Q: The target is N-acetylneuraminate anomerase from Pasteurellaceae.

Target sequence: MLFGNLDRDDYAVGLPSVFARLCGKLKSLDLVNLSLGWQDLEEGIRMNVMELESSPAEGKAAEIHRKMIDIHLLIQGEEMIEYGLISPDLSLYNEYNEADDYQISEVIEDKNQLFLTPNSFAIFMPYEPHKPVNSVNGNKKLKKIVVKVPLEAVI

Starting minibinder: GRFTPEELAEIRAALAEARERYGDDVKITLSPLGSLYVVTIELDPDDVRQLSLNAKRGSFEDHFAEIKAFLDQ

In silico complex, binder last:
Amino acid sequence: MLFGNLDRDDYAVGLPSVFARLCGKLKSLDLVNLSLGWQDLEEGIRMNVMELESSPAEGKAAEIHRKMIDIHLLIQGEEMIEYGLISPDLSLYNEYNEADDYQISEVIEDKNQLFLTPNSFAIFMPYEPHKPVNSVNGNKKLKKIVVKVPLEAVI
Amino acid sequence: GRFTPEELAEIRAALAEARERYGDDVKITLSPLGSLYVVTIELDPDDVRQLSLNAKRGSFEDHFAEIKAFLDQ
């Protein structure tokens, strides 16, 4: 898991080169006015631009992916993301959905929290549990991007 | 926190029916995100509409009715 903010001049220092490049592309966009929906960030790299309402983390499910890396970028609003870093016990998860590359659990082992402000980004590797779109100060509207990066593009 | 496989099958059938009504030029997608589902209709590059549903809150029947109304616009 990697966490930073595009507003820092040094946001790319210490990022793997693929993520530094993709975050640079994101920073160059007019993010606030970006159209909703699935679109290309670059060839082979898709992103979903969404407007959502945050809700309490309690009772929501965390997800893991096996094939894709997630880059979460908050454009507007506030968001808390719960996540885990240890290798997940897959017996806590439902059956892997191969078509959509996910499986879920209500439990995150050794749970952590991220608090995102505008232009904050979080990068989750395959098998890193994450539960996004959680309230910080009550339920509020937010705008965010999720970029789907194939693992093979990084290794 | 997520729709069941049976509930997802009903939603995907409704999306398929809507795709037939709108034709091949319109993209309709269902995207999971944690406990949320995001339905997107891309009528053209400048007309994209989006509905987000929190599967943790409310009944499937209410969510499905909201999806059907969203698809029928």

A: All structures and binding effects here are computed by a model rather than measured.

Q: In the first round, do the binder mutations V48I and Q50T make it stick better? Both original residues touch target L36, and binder Q50 also contacts target M50 and hydrogen-bonds to the target backbone at V49 and E51.

A: No, predicted binding is worse, so the starting design remains the parent, the best design so far. The variant has no reliable pose. Threonine may be too short to reach that backbone, though the isoleucine could also contribute.

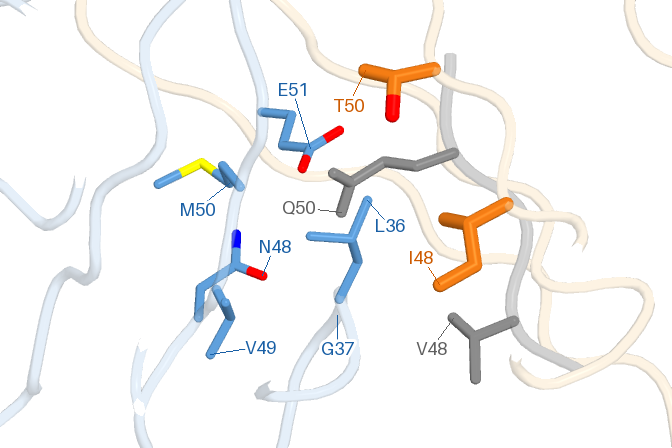
V48I and Q50T are shown near target L36, V49, M50 and E51, with old side chains gray, new ones orange and target residues blue. The close-ups each come from a single predicted structure, whose polar contacts are dashed; the text follows the consensus of the predictions, so the two can differ.

Q: Binder R2 lies against target Y102 and I104, and binder L33 against target M50, P132 and V133. Do R2E and L33P make the association less stable?

A: Yes, it is predicted to be far less stable, with no dependable pose. Proline may distort the binder's first strand, but the charge reversal could matter too.

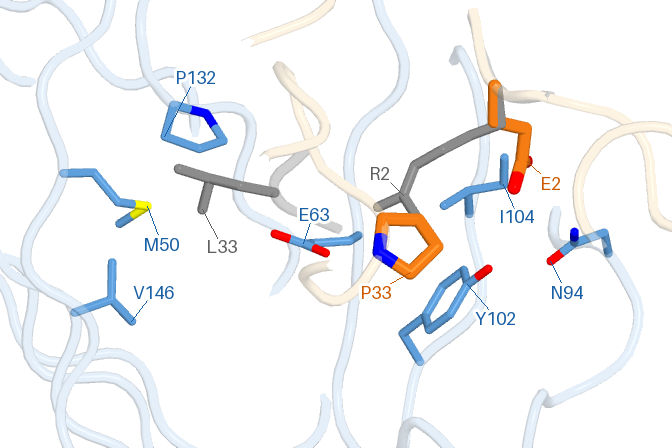
R2E and L33P are overlaid on the parent's pose near target M50, Y102, I104 and P132.

Q: Binder G34, in a loop, makes a backbone hydrogen bond to target E63. Is G34K predicted to bind more strongly?

A: No, it appears to bind far more weakly, and its placement is uncertain. The loop may need glycine's flexibility or lack room for a long side chain.

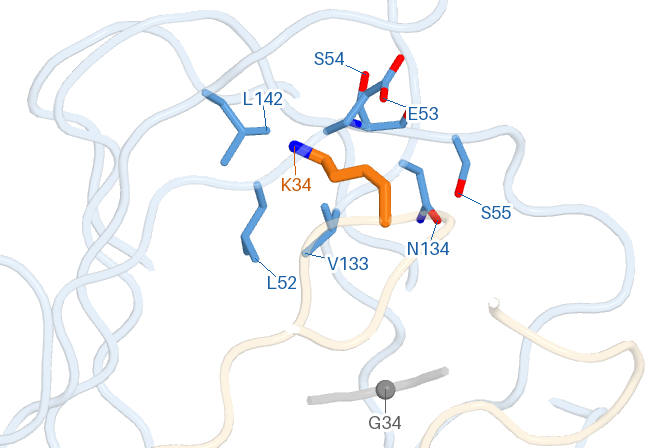
G34K is overlaid on the parent's pose near target L52, E53 and V133.

Q: Would L33T with V38K give a stronger or weaker binder? The leucine meets target M50, P132 and V133, while the valine, on the binder's second strand, only grazes target M50 and L52.

A: Much weaker, by prediction. No trustworthy pose emerges, but both replacements are more polar and probably suit this hydrophobic surface poorly.

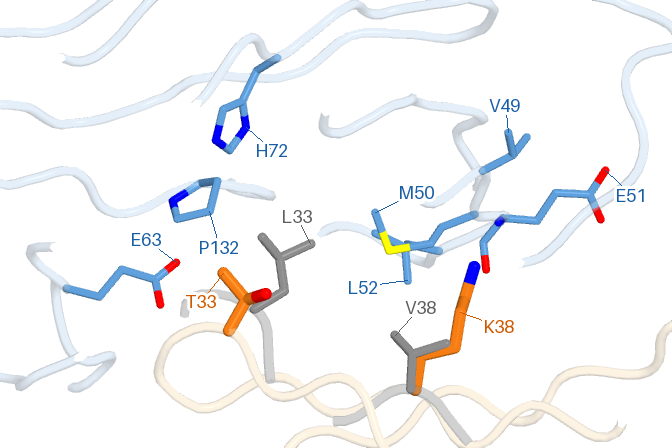
L33T and V38K are overlaid on the parent's pose near target M50, L52 and P132.

Q: Binder S35 touches target K60 and hydrogen-bonds to the backbone of target A61. How does S35A alter recognition?

A: Predicted recognition worsens. The new contacts are uncertain, but losing the hydroxyl that can make that bond is a plausible cause.

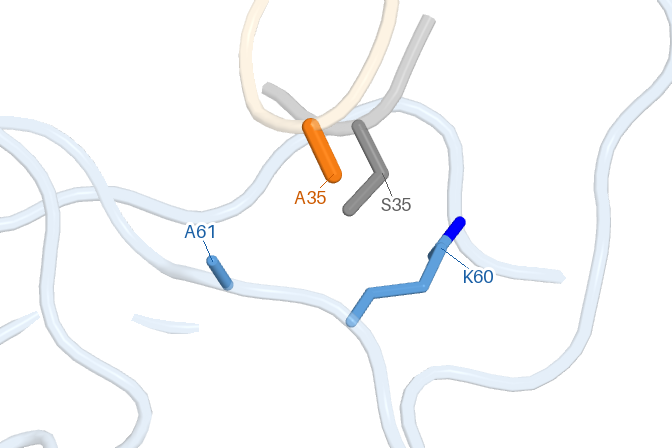
S35A is shown beside target K60 and A61.

Q: What do R2E and S35F do to the interaction? The arginine rests on target Y102 and I104, and the serine meets target K60 and A61.

A: They are predicted to loosen it greatly, leaving no credible pose. Phenylalanine lacks the hydroxyl and may crowd the loop, though its effect cannot be separated from that of R2E.

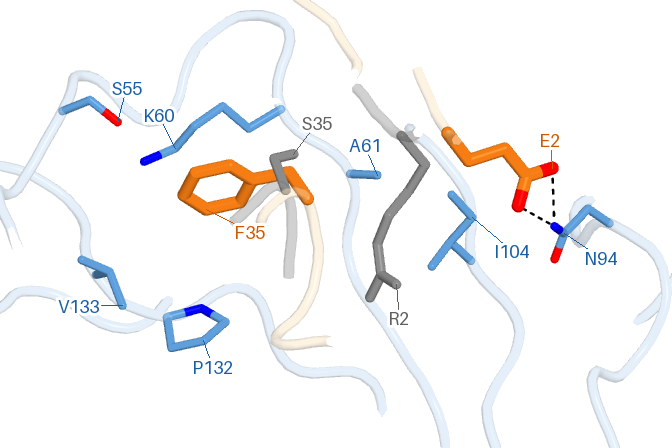
R2E and S35F are shown with target K60, A61 and I104.

Q: Do L33E and S35T help the binder stick? They replace the leucine on target M50, P132 and V133 and the serine beside target K60 and A61.

A: No, computed binding is far worse, and the pose is unresolved. Threonine keeps a hydroxyl, so burying glutamate's charge is a likely problem, although neither mutation is isolated.

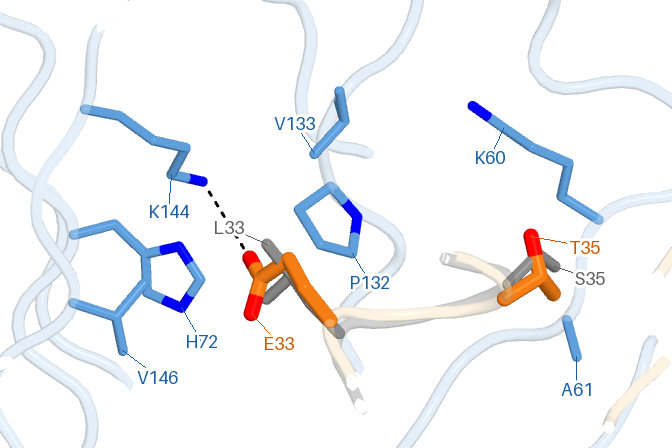
L33E and S35T are shown with target K60, A61, P132 and V133.

Q: Does L33A alone, at that same contact with target M50, P132 and V133, destabilize the association?

A: Yes, predicted stability falls sharply. There is no reliable pose, but this single mutation suggests that the site needs more hydrophobic bulk than a methyl group supplies.

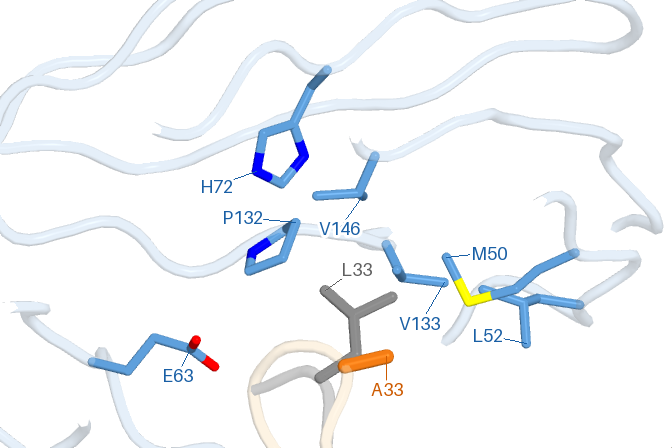
L33A is shown among target M50, P132, V133 and V146.

Q: Still on the starting design, is L33Y with L36H predicted to bind more strongly? Binder L33 meets target M50, P132 and V133, and binder L36, on the second strand, meets target L52 and V133.

A: Yes, it appears to, and it becomes the parent. Binder Y33 keeps the leucine's contacts, adds target L52 and V146, and hydrogen-bonds to target H72 and K144. Binder H36 retains its neighbors and bonds to the backbone of target E53. Elsewhere, binder S52 gains a bond to the backbone of target E51, while binder T29 loses its packing on target W38 and binder S35 its bond to target A61. Fuller packing and new hydrogen bonds may outweigh those losses, but neither mutation can take sole credit.

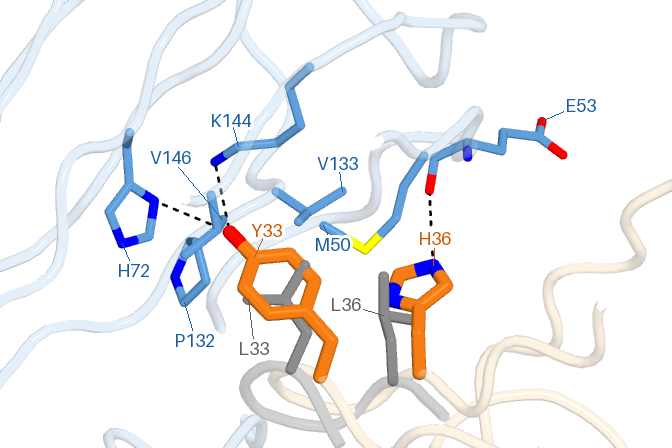
L33Y and L36H are shown with target M50, E53, H72, V133 and K144.

Q: In this parent, binder R2 forms a salt bridge with target E63 and both touches and hydrogen-bonds to target Y102. Would R2Y be stronger or weaker?

A: Neither; predicted binding is comparable, and the parent stays. The tyrosine rests on target A61 and bonds to its backbone, perhaps offsetting the lost contacts.

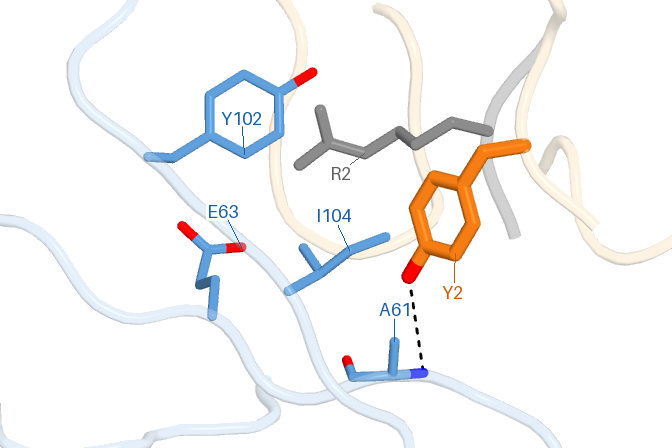
R2Y is shown with target A61, E63 and Y102.

Q: Binder K56, in a loop, lies against target G59 and K60 and bonds to that glycine's backbone. How does K56Y alter recognition?

A: Modelled recognition improves greatly, making this the parent. Tyrosine keeps both neighbors and bonds to the backbone of target A61 instead. Removing a positive charge beside target K60 may relieve repulsion.

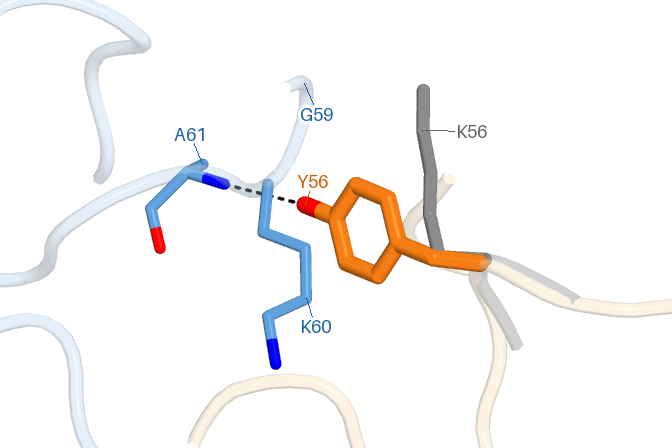
K56Y is shown beside target G59, K60 and A61.

Q: What do Y33D and Y56N do to the interaction? Binder Y33 fills the site around target M50 and V133, bonding to target H72 and K144, while binder Y56 meets target G59, K60 and A61.

A: They loosen it severely in the prediction and are not kept. The pose is uncertain, but a short, charged aspartate probably fits the hydrophobic site badly. The asparagine's share is unknown.

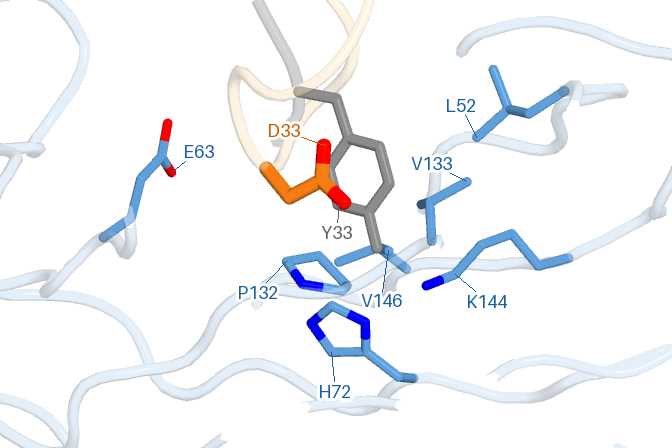
Y33D is shown among target H72, P132, V133 and K144.

Q: Binder S31 hydrogen-bonds to target W38, and binder Y33 to target H72 and K144. Do S31D and Y33L improve binding?

A: No, predicted binding stays roughly where it was, so the parent stands. Aspartate keeps the bond to target W38. Leucine loses the tyrosine's bonds but preserves much of its packing. Other contacts shift: binder H36 bonds to target K60 instead of E53, and binder S35 replaces binder Y56 in bonding to target A61. These exchanges may balance out.

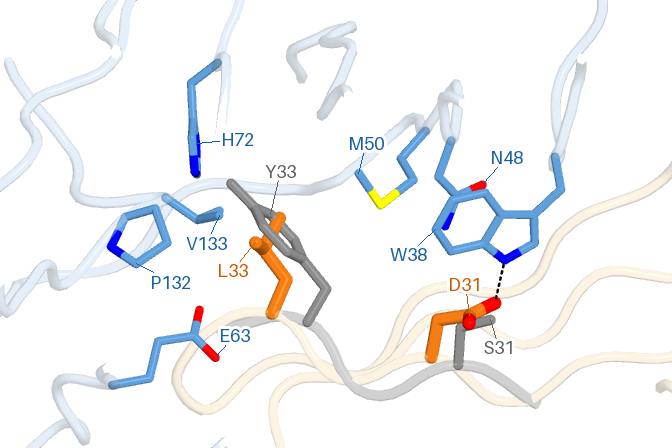
S31D and Y33L are shown with target W38, M50, H72 and V133.

Q: Binder T29 only brushes target W38, and binder V38 rests on target M50. Do T29M and V38T make the association less stable?

A: No, computed stability is about the same, and the parent is unchanged. Methionine settles against target W38, while threonine keeps target M50 and bonds to target N48. Losses elsewhere, including binder Q50's bond to the backbone of target V49, may cancel the gains.

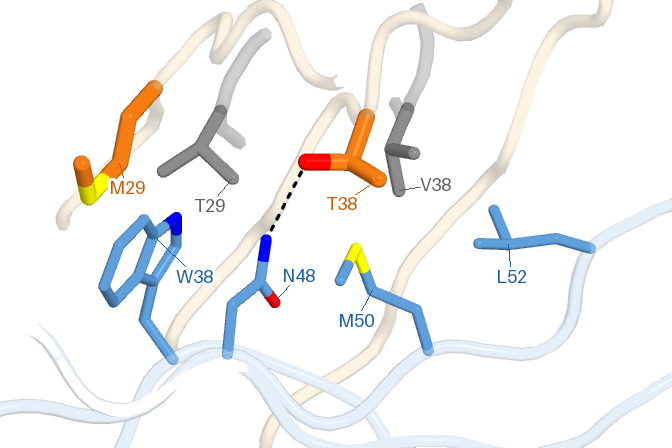
T29M and V38T are shown with target W38, N48 and M50.

Q: Is Y33L with Y56A predicted to bind more strongly? The first tyrosine reaches target M50, H72 and K144, among others, and the second lies along target G59, K60 and A61.

A: Yes, it appears stronger and becomes the parent. Leucine contacts target M50, P132, V133, K144 and V146, while alanine touches target K60. Binder S35 regains its bond to target A61, binder H36 bonds to target K60 instead of E53, and binder V38 reaches target L52, though binder R2 loses its salt bridge. Similar shifts accompany S31D with Y33L, so the contacts do not fully explain the gain. Neither aromatic ring seems essential.

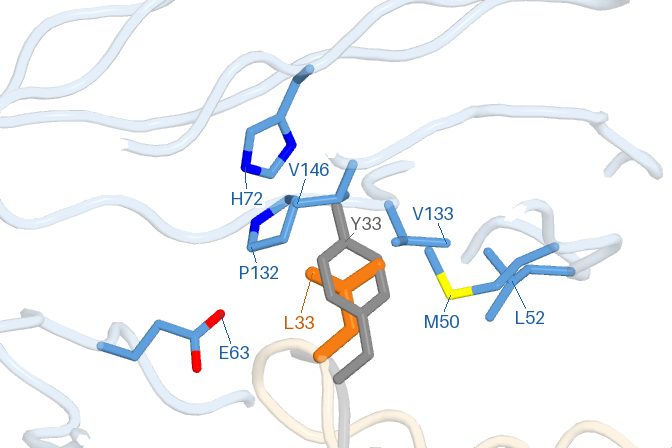
Y33L is shown among target M50, P132, V133 and V146.

Q: Binder N54 hydrogen-bonds to target S55, and binder R57 to the target backbone at P56 and E58. Would N54D with R57M be stronger or weaker?

A: Far weaker, by prediction, so neither is kept. Aspartate still bonds to target S55, while methionine merely touches that serine. Losing arginine's backbone bonds is a plausible cause, although the added negative charge and lost bonds from binder S35 and H36 may contribute.

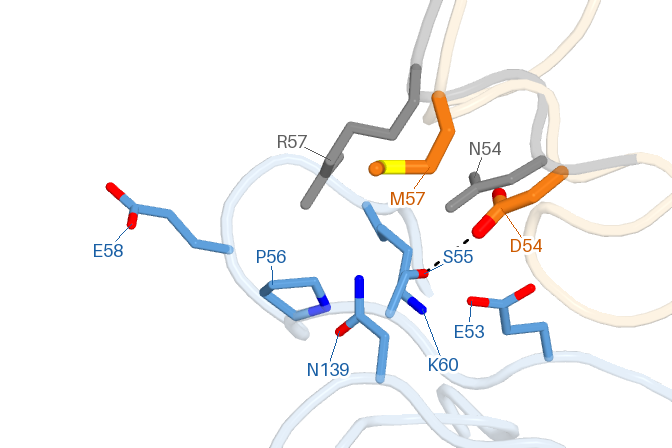
N54D and R57M are shown with target S55, P56 and E58.

Q: Binder S31 bonds to target W38, and binder V48 touches target L36. How do S31K and V48F alter recognition?

A: Predicted recognition worsens greatly, and the parent stays. Either larger side chain might crowd the interface, but without a dependable pose that is tentative.

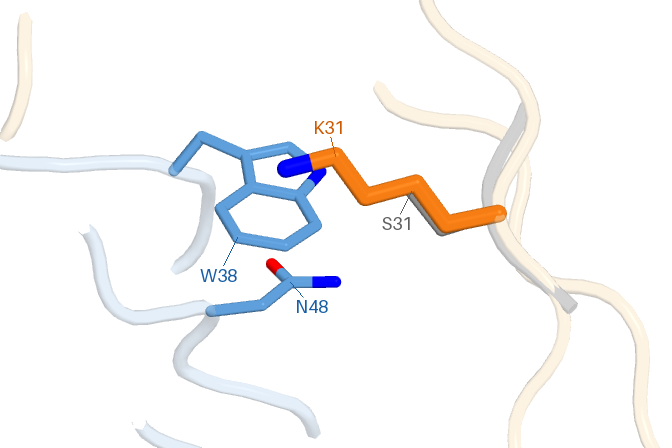
S31K is overlaid on the parent's pose near target W38 and N48.

Q: Binder R2 now touches target A61, Y102 and I104, and binder L33 meets target M50, P132, V133, K144 and V146. What do R2K and L33V do to the interaction?

A: They are predicted to loosen it greatly and are not kept. Lysine preserves the arginine's contacts and adds a salt bridge to target E63, whereas valine reaches only target M50. That points toward lost packing, though the mutations are not separated.

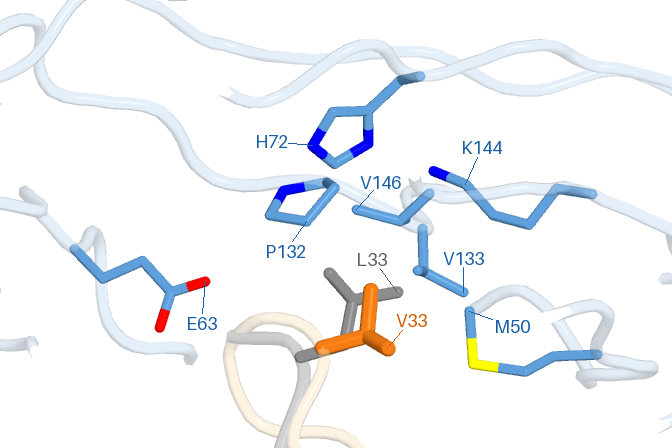
L33V is shown among target M50, P132, V133, K144 and V146.

Q: Which design ranks best overall?

A: The parent made by Y33L with Y56A, which differs from the start by just L36H and K56A. It is predicted to bind far better than the start, with a confidently modelled interface.

Its sequence: GRFTPEELAEIRAALAEARERYGDDVKITLSPLGSHYVVTIELDPDDVRQLSLNAARGSFEDHFAEIKAFLDQ

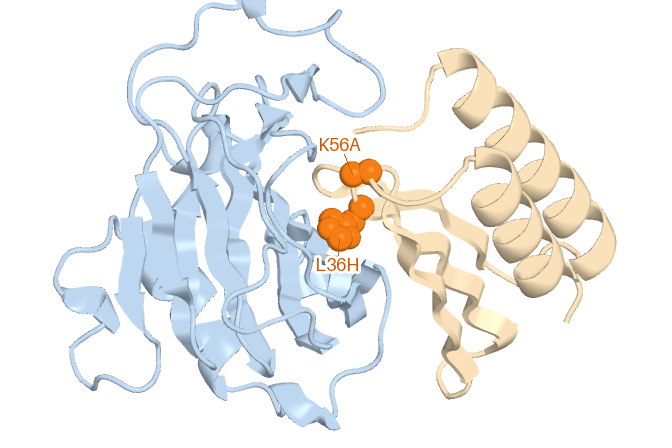
The whole final complex is shown with the target pale blue, the binder pale orange and the side chains that differ from the start as orange spheres.

Q: What does this target want from a binder?

A: The predictions favor a large, mostly hydrophobic side chain at binder position 33, leucine or tyrosine, against target M50, P132 and V133. Beside it, they favor binder G34 and S35, which hydrogen-bond to target E63 and A61. Histidine at binder position 36 combines packing with a hydrogen bond, though its benefit is never isolated. At binder position 56, beside target K60, the best designs carry uncharged alanine or tyrosine instead of lysine. Binder Q50 and R57, long polar residues that reach the target backbone, also seem worth keeping, judging from paired mutations.

The predictions disfavor alanine at binder positions 33 and 35 and lysine at 34. Paired mutations also caution against proline, valine, threonine or acidic residues at 33, glutamate at 2, and enlarging 31 and 48 together.